# Designing a minibinder against a Bacillaceae ferric siderophore reductase C-terminal domain-containing protein

Target sequence: MPAELDLIWKDFLDHMSSASVLSSIRKAVITGIPFLYITENSSSSKELLRSLIDQAAKKAMLHKKVTYKSVFVRNDGPLWVYRHRFYVPQEKMFCCGNLCTDCILKNK

Starting binder: YNLKEAREEFMEFFYYLYYEEGGGSGLSEEKAIYLFMKKYPDKELEKEFEEAINSPEFSEEEREMFKLMQKAYREFKEKNKEIIEKFLKENQ

Here is the predicted structure of the unmutated complex.
């Protein structure tokens, strides 16, 4: 079975790494939470980095049925931390009819 | 960041593995939990929680997120304890 979300993550990080305003970007999954640890090269803003994240995410998801969410966590000098997740396609969570939990969306 | 959000985040963490490794449709909830426990043995995951919660490399805000995730994980274990106990007996 293809690891579609892993490939989307890889493509996303490649797009982010190409941005000249960034010195580095690292994905870290800590306790099941995916974080982006971003180090700026030049003066950035929460809004600029969010725009870069949105652009890279949309490129990585092109022609794919996934969604994402990014939430600012903190900024410490050149370091910016976001929570970022690409979500399992919702249609697979509703359509199977198996005992796989239909998703947390139905249990909210 | 609150417990409701952590419950949702934990389930997305669980579904990520199920979707990526389990192939989607055709897996029962029991098999999905077995796959998760094989990839993330309880002792190793609880150790990760304890280390993250106590690590000075993270802010207090981040450590609070980890504490809430630990609580969500423990609720998940209680909800599915019969399946988990069966897995542990079968894999002794």

All structures and binding effects here were computed rather than measured, and may be mistaken.

## Helix 1 and the flanking contacts

The first step, Y15W with M65W, was predicted to weaken binding greatly. Binder Y15 had rested on target M93, and binder M65, in helix 4, on target F35, V73 and R83. No reliable pose emerged; either tryptophan may have been too bulky.

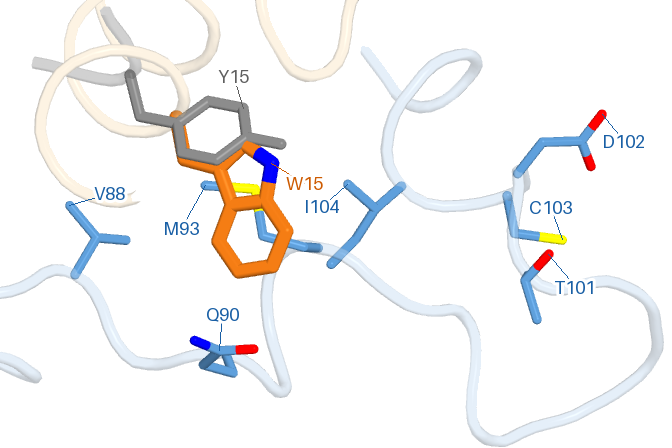
Y15W near target V88, Q90 and M93, with the old side chain gray, the new one orange and target residues blue. Dashes in these pictures mark polar contacts in a single prediction; some don't hold up in repeat predictions, and the text doesn't count them.

F13M with Y16N left computed binding about level and was not kept. Methionine met target G32 as phenylalanine had. Asparagine stayed against target L5 but hydrogen-bonded to target R85 instead of D6, perhaps an even trade.

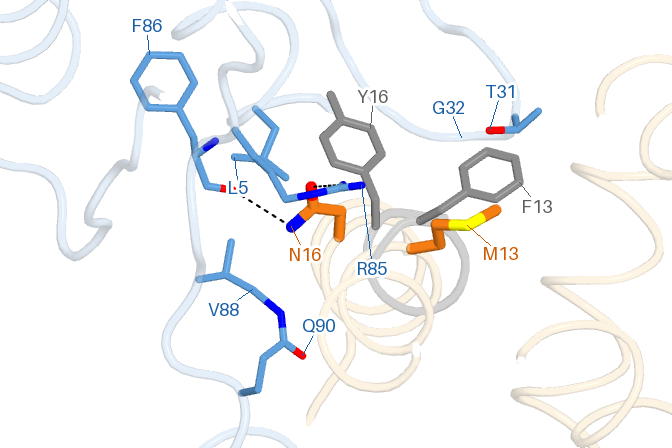
Y16N and F13M with target L5, G32 and R85.

With E9M and S28G, the modelled interface deteriorated sharply. Methionine preserved packing on target I33 but gave up glutamate's salt bridges to target R83 and R85. That lost charge seemed the likelier cause, since binder position 28 made no lasting contact, though glycine could have loosened its loop.

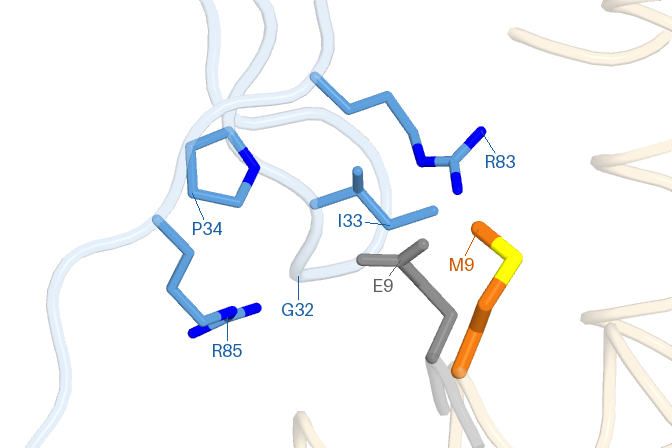
E9M with target I33, R83 and R85.

Y1D, E12L and E29R together raised computed binding and gave the new working design. Leucine kept glutamate's contacts with target R85 and Y87 and added the hydrophobic M93. Arginine reached target L105, while binder position 1 left target R83. In the shifted pose, binder E5 and E9 gained salt bridges to target R83 and K69, respectively. No substitution could be credited alone.

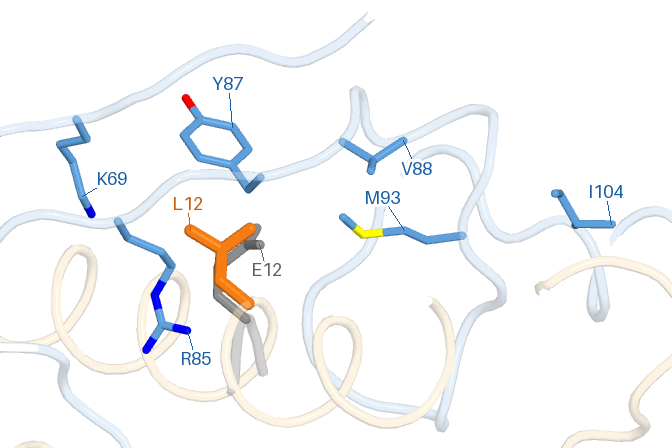
E12L with target R85, Y87 and M93.

For F10E, E20D and E48R, the predicted effect was strongly negative, with no dependable pose. Binder E20 had hydrogen-bonded to the backbone of target E4 and L5, and binder E48 to that of target T31. Aspartate may have fallen short, and arginine's side chain cannot accept such bonds. Binder F10 had lacked steady contact but might have supported the fold.

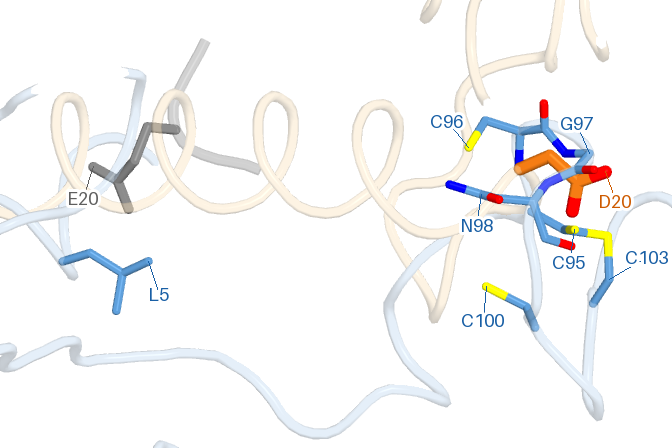
E20D laid onto the earlier pose, with target L5, C95 and C96.

## The rim and the patch around target I30

Computed binding fell steeply with M11T and S59Q, and the binder could not be placed reliably. Its S59 had touched target R74, while its M11 had no stable partner, so the contacts explained little. Threonine's poor fit to helices was one possibility.

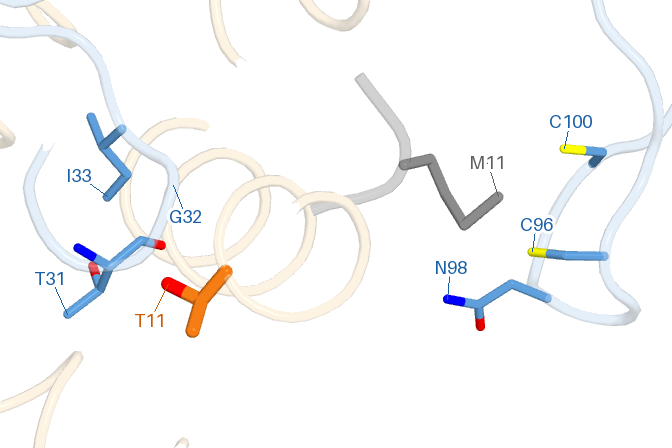
M11T laid onto the earlier pose, with target T31, G32 and I33.

F58A and N80Q made little predicted difference and were set aside. Alanine lost the ring's contact with target I30, while glutamine reached target I104, where asparagine had only grazed target G97. Loss and gain may have cancelled.

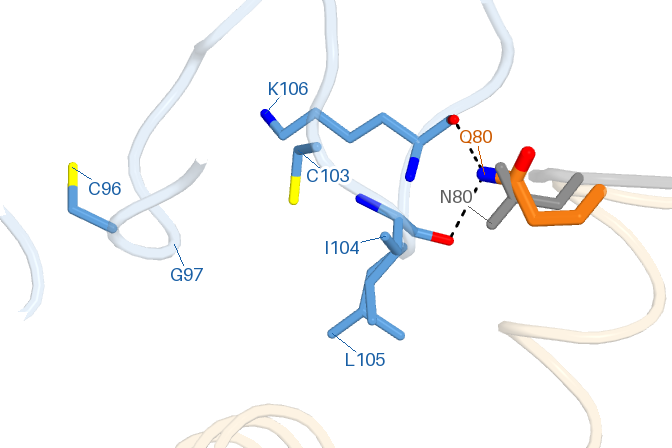
N80Q with target G97 and I104.

L27Y with F66W was predicted to weaken binding substantially. Tryptophan met the same target residues as phenylalanine (I30, T31, I33 and F35), but binder E62 lost its hydrogen bond to target Y37, and binder M65 left target I33. The larger ring may have disturbed helix 4. Tyrosine also lost leucine's faint contact with target L105.

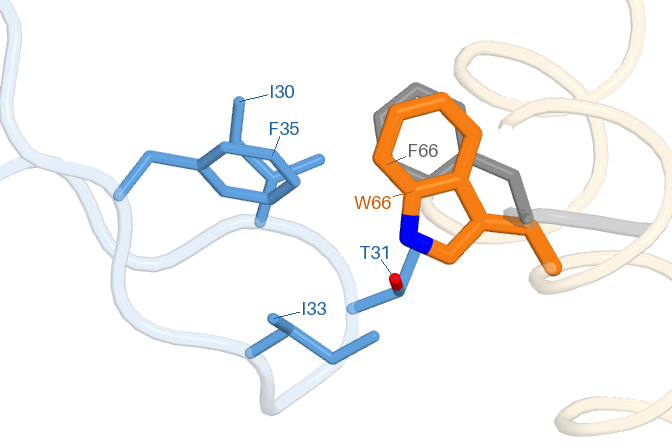
F66W with target I30, T31, I33 and F35.

## Around target R83 and R85

L12E, R29E and K79F had a roughly neutral predicted effect and were not retained. Binder E12 exchanged packing on target M93 for a salt bridge to target K92. Binder E29 met target F94 instead of L105, and the new phenylalanine lay on target C95, C96 and G97. Either these contacts compensated, or the two reverted positions mattered little.

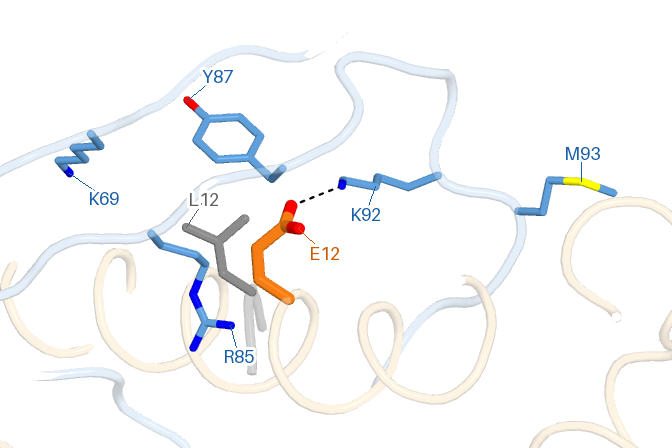
L12E with target Y87, K92 and M93.

Computed binding also held steady with F14M, F49I and M65R, so the working design stood. Binder position 14 remained without steady contact, and isoleucine still met target T31. Arginine kept its hold on target I33 but approached the like-charged target R83, a cost possibly offset by new polar contacts elsewhere.

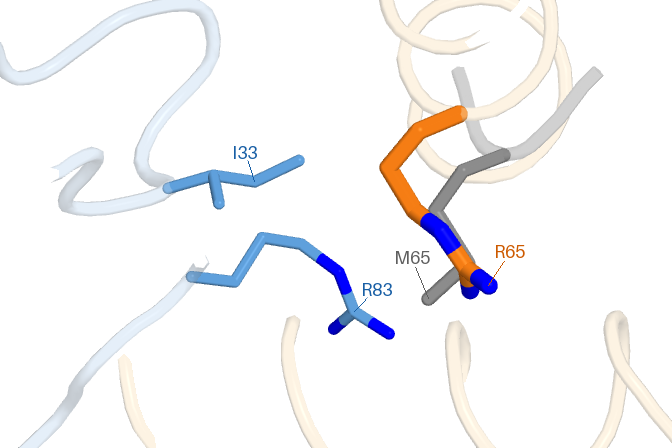
M65R with target I33 and R83.

## Along helix 1 to the target's N-terminus

F14H with E20I left the modelled interface about as good and was not adopted. Histidine found no steady partner. Isoleucine touched only target P2, giving up glutamate's backbone hydrogen bonds but also removing a negative charge beside target D6, effects that may have balanced.

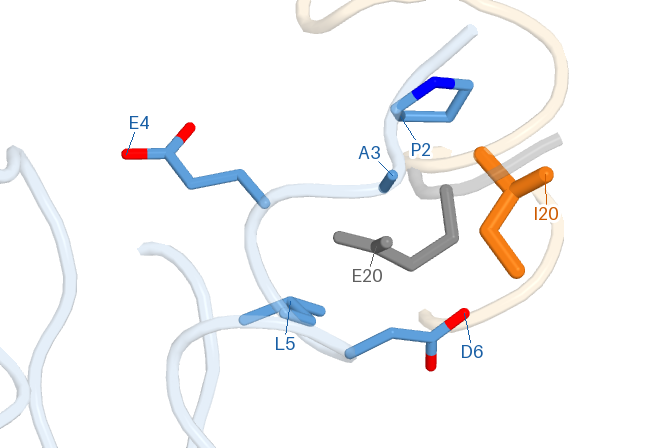
E20I with target P2, L5 and D6.

R7H and E9R sent computed binding far down, leaving no trustworthy pose. Binder R7 had leaned on target L99, and binder E9 had paired with target K69, R83 and R85. That basic cluster probably repelled arginine, consistent with the earlier loss when methionine replaced this glutamate.

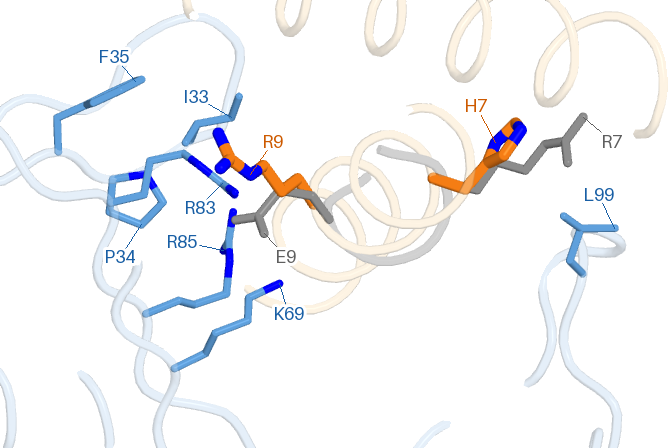
E9R and R7H laid onto the earlier pose, with target K69, R83, R85 and L99.

With Y16N and E20F, the modelled interface improved, and both entered the working design. Phenylalanine lay against target L5, V66 and V88, a hydrophobic patch that isoleucine had not engaged. Asparagine traded tyrosine's contacts with target L5 and D6 for packing on target Y87 and a hydrogen bond to the target's F86 backbone. Y16N had been neutral alongside F13M, suggesting that the gain needed phenylalanine or the altered background.

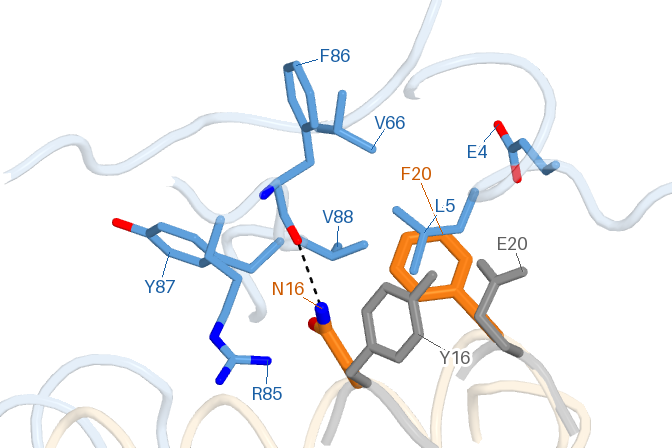
E20F and Y16N with target L5, V66, F86, Y87 and V88.

The next step, F13I, Y19I and L27Y, had a large negative predicted effect. The isoleucines still met target G32 and V88, respectively, and tyrosine lost only a glancing contact with target F94. However, the pose shifted, costing contacts with target I33, Y37 and I104. Two β-branched residues may have replaced helix 1's aromatics poorly, though L27Y had also featured in an earlier loss.

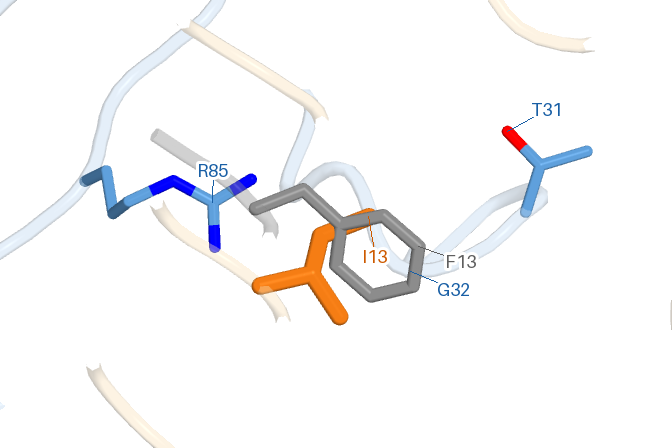
F13I with target T31, G32 and R85.

E8Q, L12E and F20E were predicted to weaken binding severely. Binder position 8 lost its salt bridge to target K69, and position 12 its contact with target L105. Glutamate at 20 left target V66 and V88 and again sat near the acidic target D6. Binder E9 also lost its bridges to target K69 and R83, so both packing and charge pairing seemed to suffer.

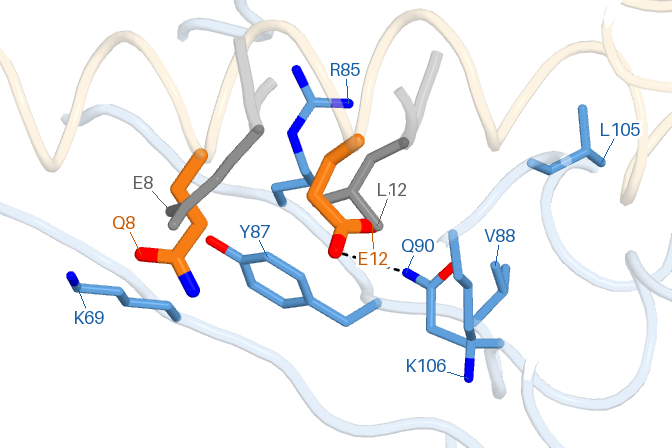
L12E and E8Q with target K69, R85, Y87 and L105.

Computed binding went down with L12I and R29F. Isoleucine held target R85 and Y87 but lost L105, and binder E9 slipped off target I33. Phenylalanine's new contact with target C96 apparently did not compensate.

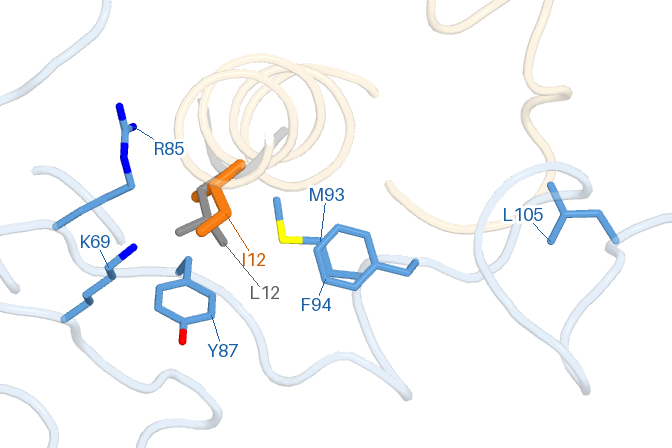
L12I with target R85, Y87 and L105.

## The interface as a whole

The best design carried Y1D, E12L, Y16N, E20F and E29R, with a confidently modelled interface and predicted binding far above that of the start.

Final binder: DNLKEAREEFMLFFYNLYYFEGGGSGLSREKAIYLFMKKYPDKELEKEFEEAINSPEFSEEEREMFKLMQKAYREFKEKNKEIIEKFLKENQ

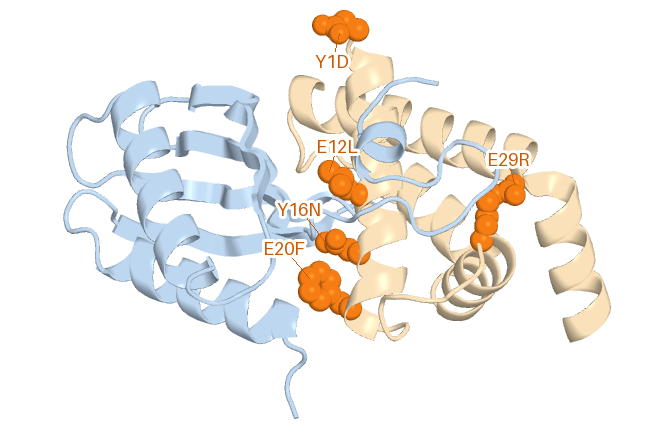
The final complex, with the target pale blue, the binder pale orange and side chains that differ from the start as orange spheres.

The predictions favored a helix 1 with acidic side chains at 8 and especially 9, facing the target's K69, R83 and R85 cluster. They also favored phenylalanine at 20 on target L5, V66 and V88, paired with asparagine at 16 bonding to the target backbone. Leucine suited position 12 against target Y87, although glutamate was tolerated once. On the other flank, binder F66 covered target I30 and F35, binder E48 bonded to target T31, and binder E62 engaged target Y37 and R74.

Because substitutions always came in groups, the warnings remained inferences. The predictions disfavored removing the acid at binder position 9, tryptophan at 15, 65 or 66, aspartate at 20, tyrosine at 27, and β-branched residues at 11, 12, 13 or 19.